# Sequence changes in an antibody Fv designed against Pcc1

The target is the transcription factor Pcc1 from Methanomicrobiales.

Target sequence: MAHQAWFTFCTPTAPLLYRALAPELIDQEGMRSTVDLACVDQTTLVMTIEAEDLAALRAALNMWLRLVNVADEVTEMGLATLESSRAVRS

Starting Fv, numbered sequentially along each chain: VH: QVQLQESGAGLVKPSETLSLTCGVAGGSSRIYLDSWIRQPPGKGLEWIGEIYQNGRTNYNPSLKSRVTISVDTSKSQFSLKLSSVTAADTAVYYCARRDQMPGSTVYLLYWGQGTLVTVSS VL: DIQMTQSPSILSASVGDRVTITCRASQSVQSFLAWYQQKPGKAPTLVIYDASDLASGVPSRFSGTESGTEFTLTISSLQPDDFATYYCQQDYSGTLTFGQGTKLEIK

Folding the sequences together gives this model.
Amino acid sequence: MAHQAWFTFCTPTAPLLYRALAPELIDQEGMRSTVDLACVDQTTLVMTIEAEDLAALRAALNMWLRLVNVADEVTEMGLATLESSRAVRS
Amino acid sequence: QVQLQESGAGLVKPSETLSLTCGVAGGSSRIYLDSWIRQPPGKGLEWIGEIYQNGRTNYNPSLKSRVTISVDTSKSQFSLKLSSVTAADTAVYYCARRDQMPGSTVYLLYWGQGTLVTVSS
Amino acid sequence: DIQMTQSPSILSASVGDRVTITCRASQSVQSFLAWYQQKPGKAPTLVIYDASDLASGVPSRFSGTESGTEFTLTISSLQPDDFATYYCQQDYSGTLTFGQGTKLEIK
């Protein structure tokens, strides 16, 4: 029986967050879970995690939500830097 | 490759509920977003709302109090209910899916053929 | 809310003409704008996505450009099959917002 988690991140930084996280998708060989990530529009990032058992789901959740938190912090720091720049104000 | 087909009654009486179902075939993406759009005769396109596979919805604020969109992923179907209809709700109703273009990360909107629903006494 | 304003509402032209249709967004949508063609009794079909990228199967006489919040669809040499109504649609936010349409008619 498959177990699934569905996350919708509604943020104006969705494309930046996608680009920060997408490299982690490339090497999923040997993983006990499948993660899909999609920027369905420019303000919406969807992440799904599917695993065959709850232990694998919990492990994937812990890893990917940590990655999202780190990516979000880096993305927010990048936006703050751009907003303080004289060249980027609107 | 994504194919959508609307179904439901083409005639609805005023004050009743308009009900449509969309069947979807050929989608390959694991993540997609389904929508209803309508077009009154001779007029432009109006977005009604959207639904994610997990059931989360967003509705056009002008219609929100009367709209319910639901999904049945096991049947590859989603539906529209619009309550308390009037003649102003007469339109061609389109279902649509935002899905990935084959071989790409880009999302495109794929349309059904449309079905005319007339609200008439 | 993002508003999309198209001009002109009606455009009369002859086969072979170069035609231009304009769409303005009320705020930045970056490059996330699509152009659709709709013929009577049919669903809209995609012509341009991401402001300038040609959809599969669309002839190269169609092109799209952007400048700020202004977007342009150009048909370089109008063919009989191109007479239709054209809609722009912003794809920046989750709410789908369409322009009011431009009807391209034979002169």

All structures and effects on binding described here are computed, and none has been tested by experiment.

1. For the H:R30Y candidate, predicted binding falls sharply (H: and L: mark the heavy and light chains; target residues have no prefix). In the parent, meaning the best design so far, H:R30 of CDR-H1 lies against D36 and forms salt bridges with D36 and E50. The candidate cannot be placed reliably on the target, plausibly because a neutral tyrosine cannot complement these acidic residues.

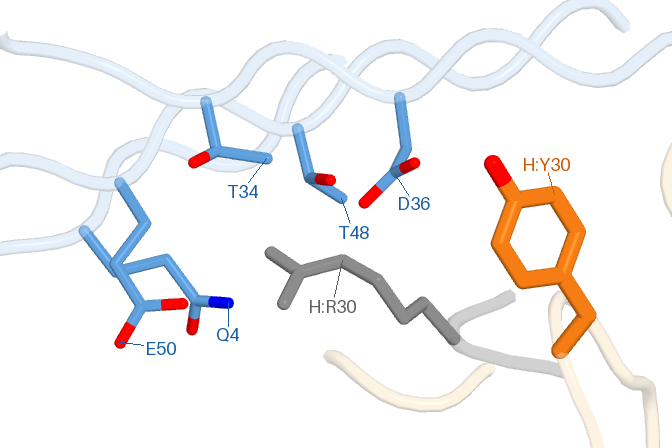
H:R30Y laid onto the parent's pose near D36, T48 and E50, with the old side chain gray, the new one orange and target residues blue. Each close-up shows one of several predicted models, with close polar atoms joined by dashes; the text follows the consensus of the predictions, so the two can differ.

2. As far as modelled binding goes, L:F32N is strongly detrimental. The ring of L:F32, in CDR-L1, rests against Q42 in a target loop, whereas the asparagine candidate has no dependable binding geometry. This result alone cannot distinguish a need for the ring from a poor fit of asparagine, and the parent stays.

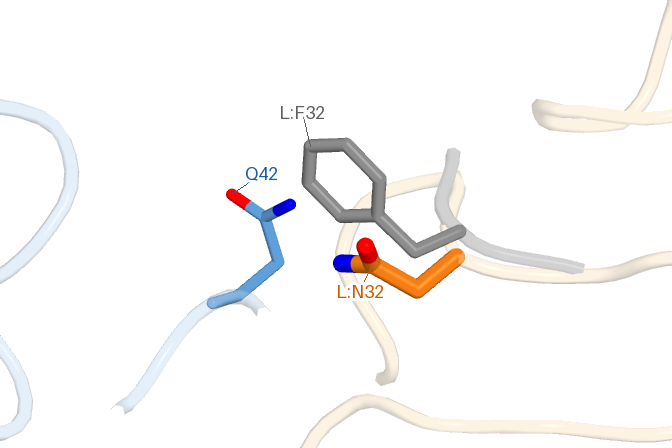
L:F32N superimposed on the parent's pose, beside Q42.

3. The predicted effect of L:S93K, judged against the parent, is a reduction in binding. L:S93, in CDR-L3, only grazes D41 and T43. Lysine might in principle pair with D41, but no trustworthy arrangement emerges to support such a pairing. Its length may be awkward beside this loop, and serine is retained.

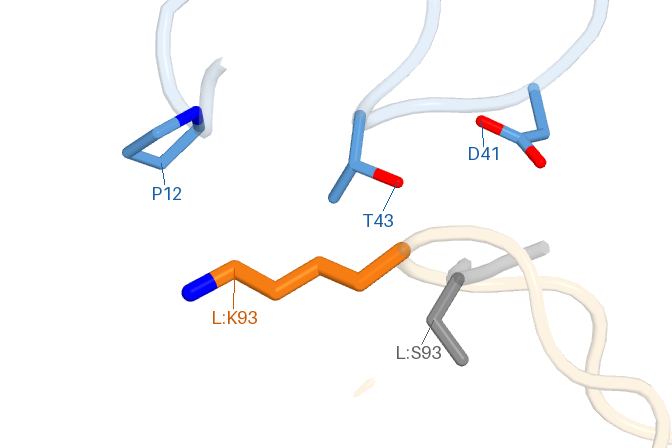
L:S93K laid onto the parent's pose, with P12, D41 and T43.

4. H:Q53I is expected to weaken binding greatly. H:Q53, in CDR-H2, sits against W6 on a target strand; with isoleucine, the placement of the Fv becomes uncertain. A flexible glutamine may lie along the indole ring in a way that a branched side chain cannot, despite the latter's greater hydrophobicity. The change is dropped.

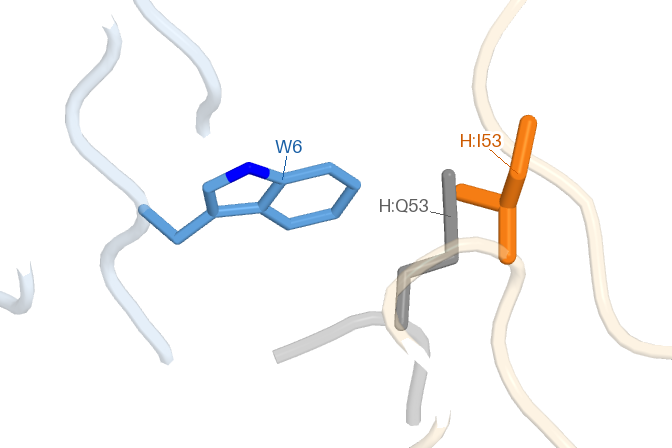
H:Q53I next to W6 of the target.

5. L:F32S appears to help binding in the model, and this candidate becomes the parent. The packing of phenylalanine against Q42 gives way to a marginal contact from serine. Elsewhere, H:T105 comes to rest on the helical residue Y18, while H:Y52 loses V46. The ring is evidently dispensable, and since asparagine fares so poorly, the benefit may come from serine's small size rather than from polarity alone.

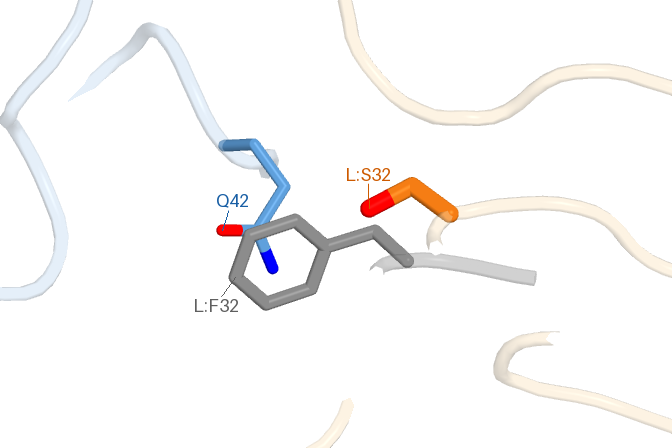
L:F32S next to Q42 of the target.

6. With L:S93N, modelled binding is probably looser than in the parent, so serine stays. Asparagine brushes D41 and T43 much as serine does, but the neighbouring L:Y92 loses its main-chain hydrogen bond with the Q42 backbone, and H:Y107 loses contact with C39. A modest increase in size may be enough to disturb how CDR-L3 aligns with the target loop.

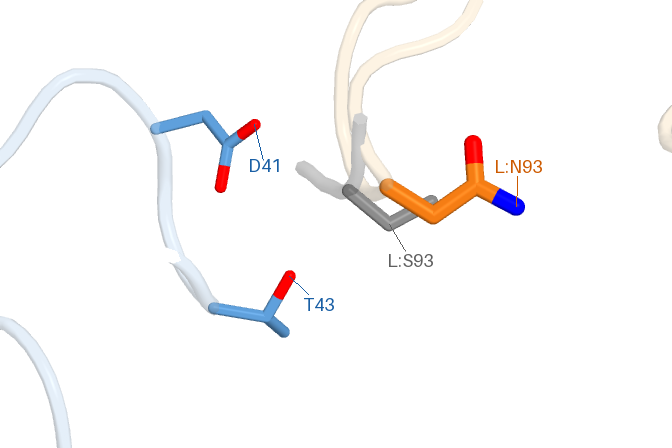
L:S93N shown with D41 and T43.

7. For the H:I31D candidate, the computed strength of binding drops steeply. H:I31, in CDR-H1, nestles against the strand residues D36, L37, A38, V46 and T48, and no convincing complex is obtained once it is replaced. Aspartate would put a negative charge on a largely nonpolar patch and close to D36, both likely penalties. Isoleucine is kept.

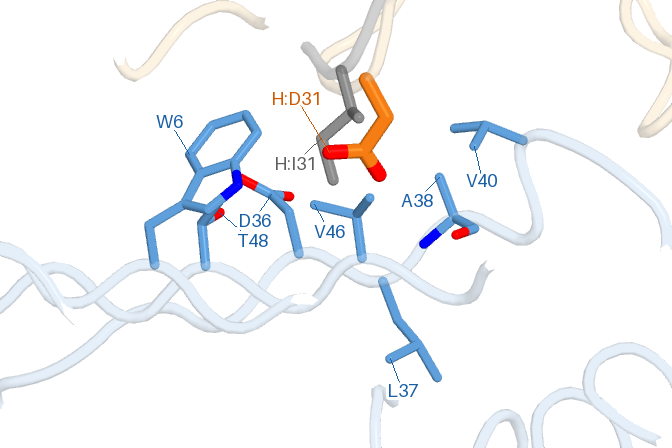
H:I31D overlaid on the parent's pose, among D36, L37, A38, V46 and T48.

8. For predicted binding to the target, H:S104G is strongly beneficial, and it is carried forward. H:S104, in CDR-H3, has no lasting target contact, whereas glycine forms a backbone-to-backbone hydrogen bond with C39. The Fv also shifts: H:Y52 exchanges W6 for V40 and V46, H:Q100 bonds to the L37 backbone, and the contacts of H:T105 with Y18 and H:Y107 with A38 disappear. Glycine's conformational freedom may let the loop pair with the target strand.

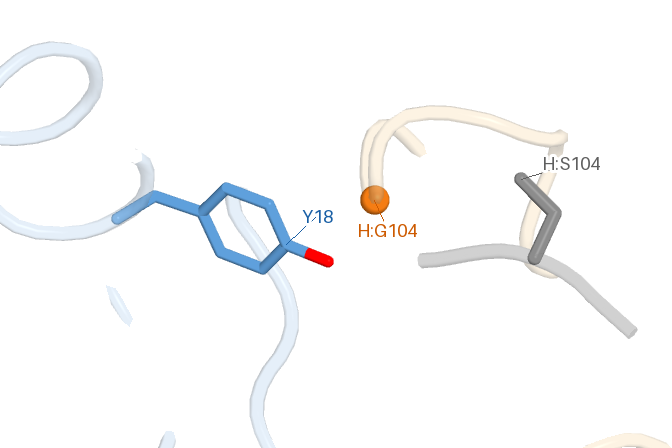
H:S104G with Y18, the previous binder laid onto the new pose.

9. Judged against the parent, the computed effect of H:R56I is roughly neutral. H:R56, in CDR-H2, only skims T8 and C10, and isoleucine makes no persistent contact. The position seems peripheral enough that exchanging a charge for a hydrophobic group matters little, and the change is not adopted.

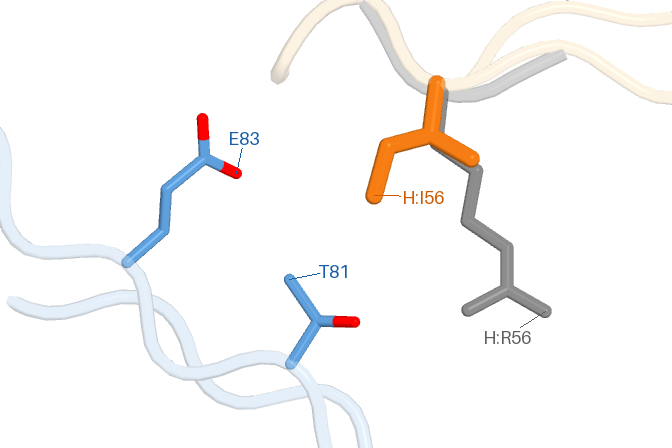
H:R56I with T81 and E83, the parent laid onto the candidate's pose.

10. L:S93Y is expected to weaken binding substantially and is set aside. In the present parent, L:S93 both touches T43 and hydrogen bonds to it. Tyrosine preserves the contact but loses the bond, while H:Y52 regains W6. Although both side chains carry a hydroxyl, that of tyrosine probably lies too far from the backbone to serve the same partner.

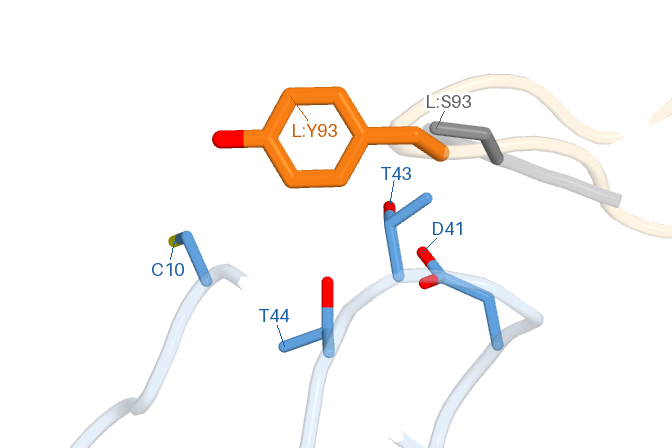
L:S93Y shown with C10, D41, T43 and T44.

11. H:V106E appears to hurt predicted binding severely. H:V106, in CDR-H3, makes a hydrophobic contact with V40, and the glutamate candidate settles into no reliable orientation. Stripping water from a carboxylate to set it against a valine is costly, which may explain the result. The parent keeps H:V106.

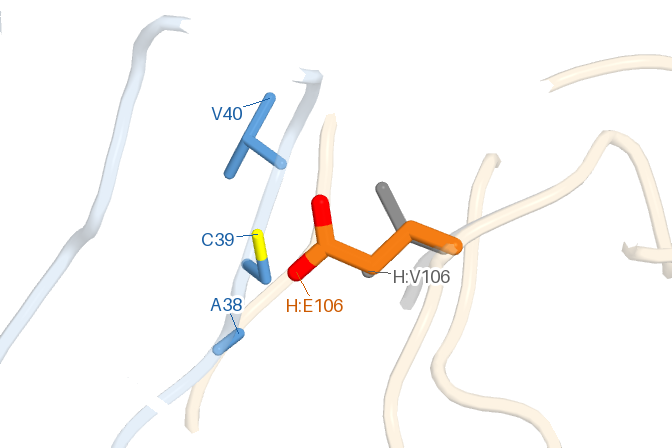
H:V106E superimposed on the parent's pose, near A38, C39 and V40.

12. With L:D91S, modelled binding is probably tighter, and the change joins the parent. L:D91, in CDR-L3, lightly touches V40, D41 and Q42, whereas serine only grazes D41. H:I31 gains a backbone hydrogen bond to D36 and contact with M47, H:Q100 moves its hydrogen bond from the L37 backbone to D36, and H:R30 loses its salt bridge with E50. Relief of repulsion near D41 is a plausible cause, though the heavy-chain adjustments may also contribute.

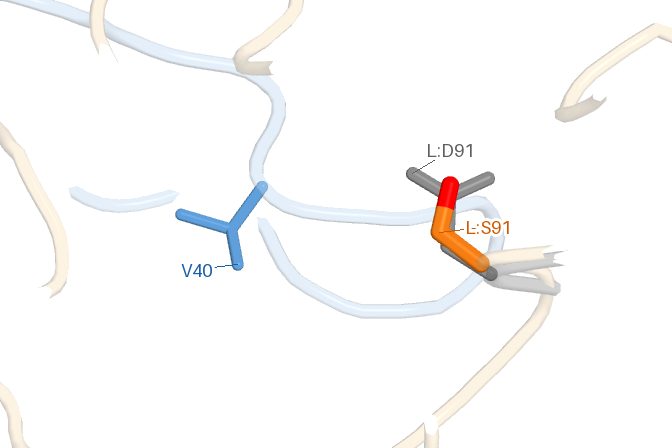
L:D91S shown with V40 of the target.

13. For the H:R98N candidate, predicted binding shrinks markedly. H:R98, in CDR-H3, donates a hydrogen bond to the backbone of V40; with asparagine, the complex is too uncertain to interpret. Asparagine can also donate hydrogen bonds but is presumably too short to span this distance, and arginine remains.

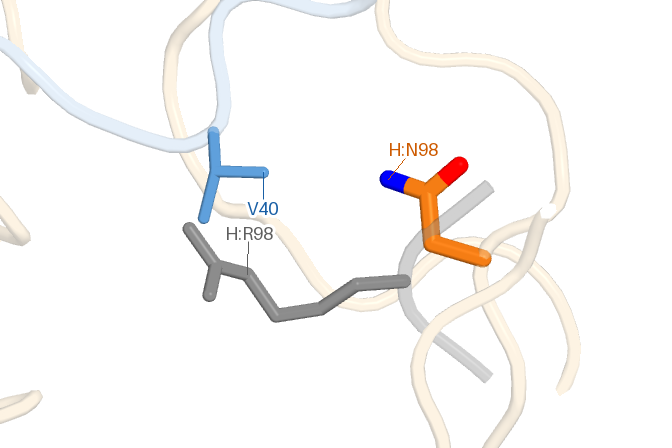
H:R98N laid onto the parent's pose, beside V40.

14. As far as computed binding goes, L:S93F is highly detrimental and is discarded. Phenylalanine has no group to replace the hydrogen bond from serine to T43, and the candidate lacks a well-defined position on the target. Lysine, asparagine and tyrosine also fall short here, the first two even in parents without that bond, which suggests that limited space matters too.

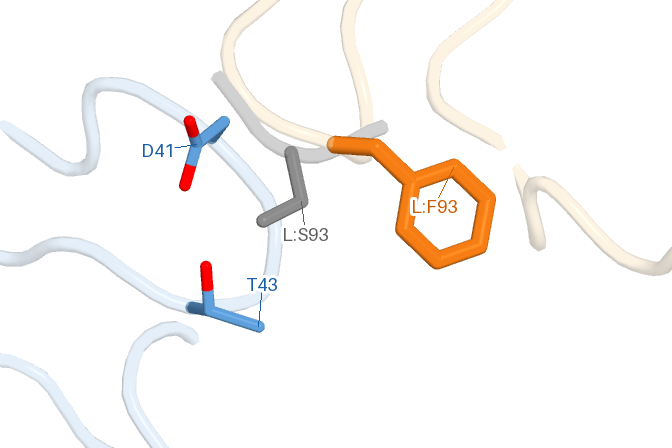
L:S93F overlaid on the parent's pose, with D41 and T43.

15. The modelled effect of H:L33A, relative to the parent, is about neutral. H:L33, in CDR-H1, leans on V40, whereas alanine keeps no regular contact, and H:Y52 also loses V46. The contacts do not explain this tolerance, although other residues around V40 may cover it sufficiently. Leucine is retained.

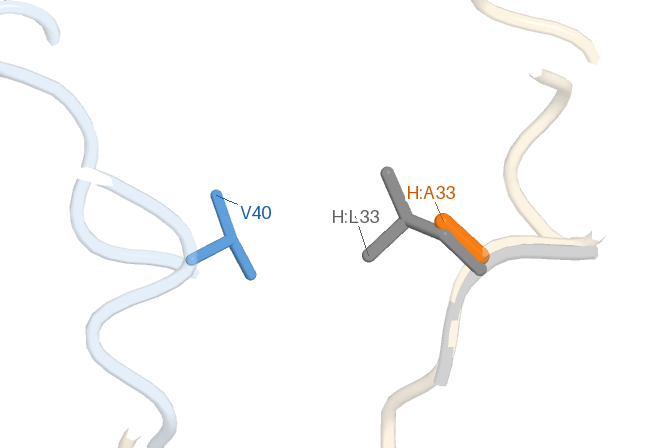
H:L33A next to V40 of the target.

16. H:G103S is expected to leave binding much as it is, and the parent is unchanged. At this CDR-H3 position, glycine and serine alike make only glancing contact with Y18. The same two residues differ greatly at H:104, so the advantage of glycine seems specific to that position rather than general to the loop.

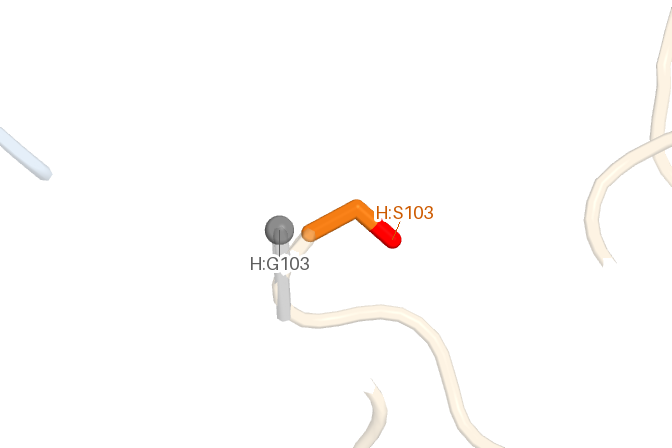
H:G103S, with the parent laid onto the candidate's pose and no target residue close enough to draw.

17. With L:V29T, predicted binding is probably looser than in the parent, and valine stays. Either side chain at this CDR-L1 position scarcely reaches Q42. With threonine, however, Q42 loses its contact with L:Q30, its hydrogen bond with L:S32 and its backbone pairing with L:Y92. New backbone hydrogen bonds from L:S91 to Q42 and L:S93 to D41, and contact between L:Y92 and T43, apparently do not compensate. Valine may act indirectly by supporting the shape of CDR-L1.

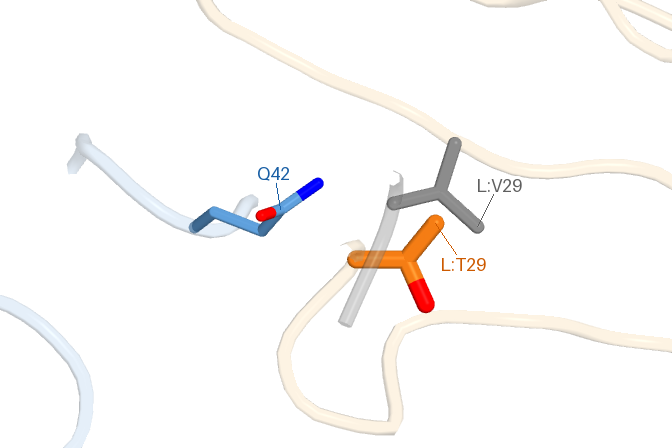
L:V29T shown with Q42 of the target.

The best design overall combines L:F32S, H:S104G and L:D91S, and it is predicted to bind far better than the starting Fv, through a confidently modelled interface.

Final sequence: VH: QVQLQESGAGLVKPSETLSLTCGVAGGSSRIYLDSWIRQPPGKGLEWIGEIYQNGRTNYNPSLKSRVTISVDTSKSQFSLKLSSVTAADTAVYYCARRDQMPGGTVYLLYWGQGTLVTVSS VL: DIQMTQSPSILSASVGDRVTITCRASQSVQSSLAWYQQKPGKAPTLVIYDASDLASGVPSRFSGTESGTEFTLTISSLQPDDFATYYCQQSYSGTLTFGQGTKLEIK

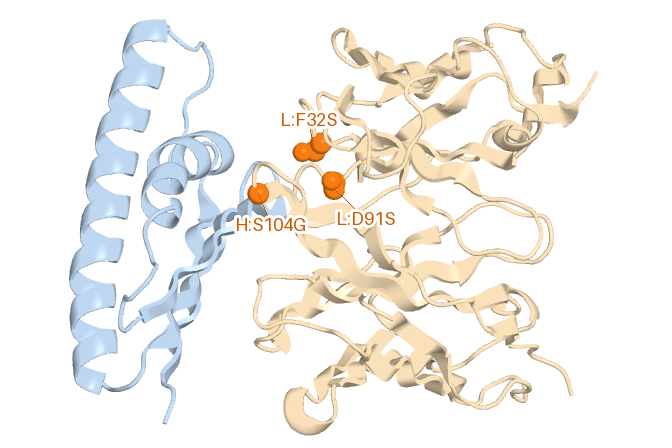
The whole final complex, with the target pale blue, the binder pale orange and the side chains that differ from the start as orange spheres.

Against Pcc1, the predictions favor a heavy chain that follows the strand from D36 to V40 and engages both its side chains and its backbone. They call for a positive charge at H:30 facing D36, a hydrophobic residue at H:31 over A38 and V46, and another at H:106 against V40. The long arginine at H:98 reaches the V40 backbone, glycine at H:104 pairs with C39, and H:Q100 bonds to D36. H:Y52, H:Q53 and H:N54 gather around W6, with glutamine preferred to isoleucine at H:53.

In the light chain, the predictions favor small polar side chains beside D41, Q42 and T43. Serine is the best residue tried at L:32, L:91 and L:93, and in the final model L:S32 bonds to Q42 and L:S93 to T43. L:Y92 and L:G94 add backbone hydrogen bonds, while valine at L:29 appears to support the arrangement.

The models argue against acidic residues on the nonpolar patches or near D41, larger side chains at L:93, and asparagine at L:32 or H:98. They are largely indifferent to the changes tried at H:33, H:56 and H:103.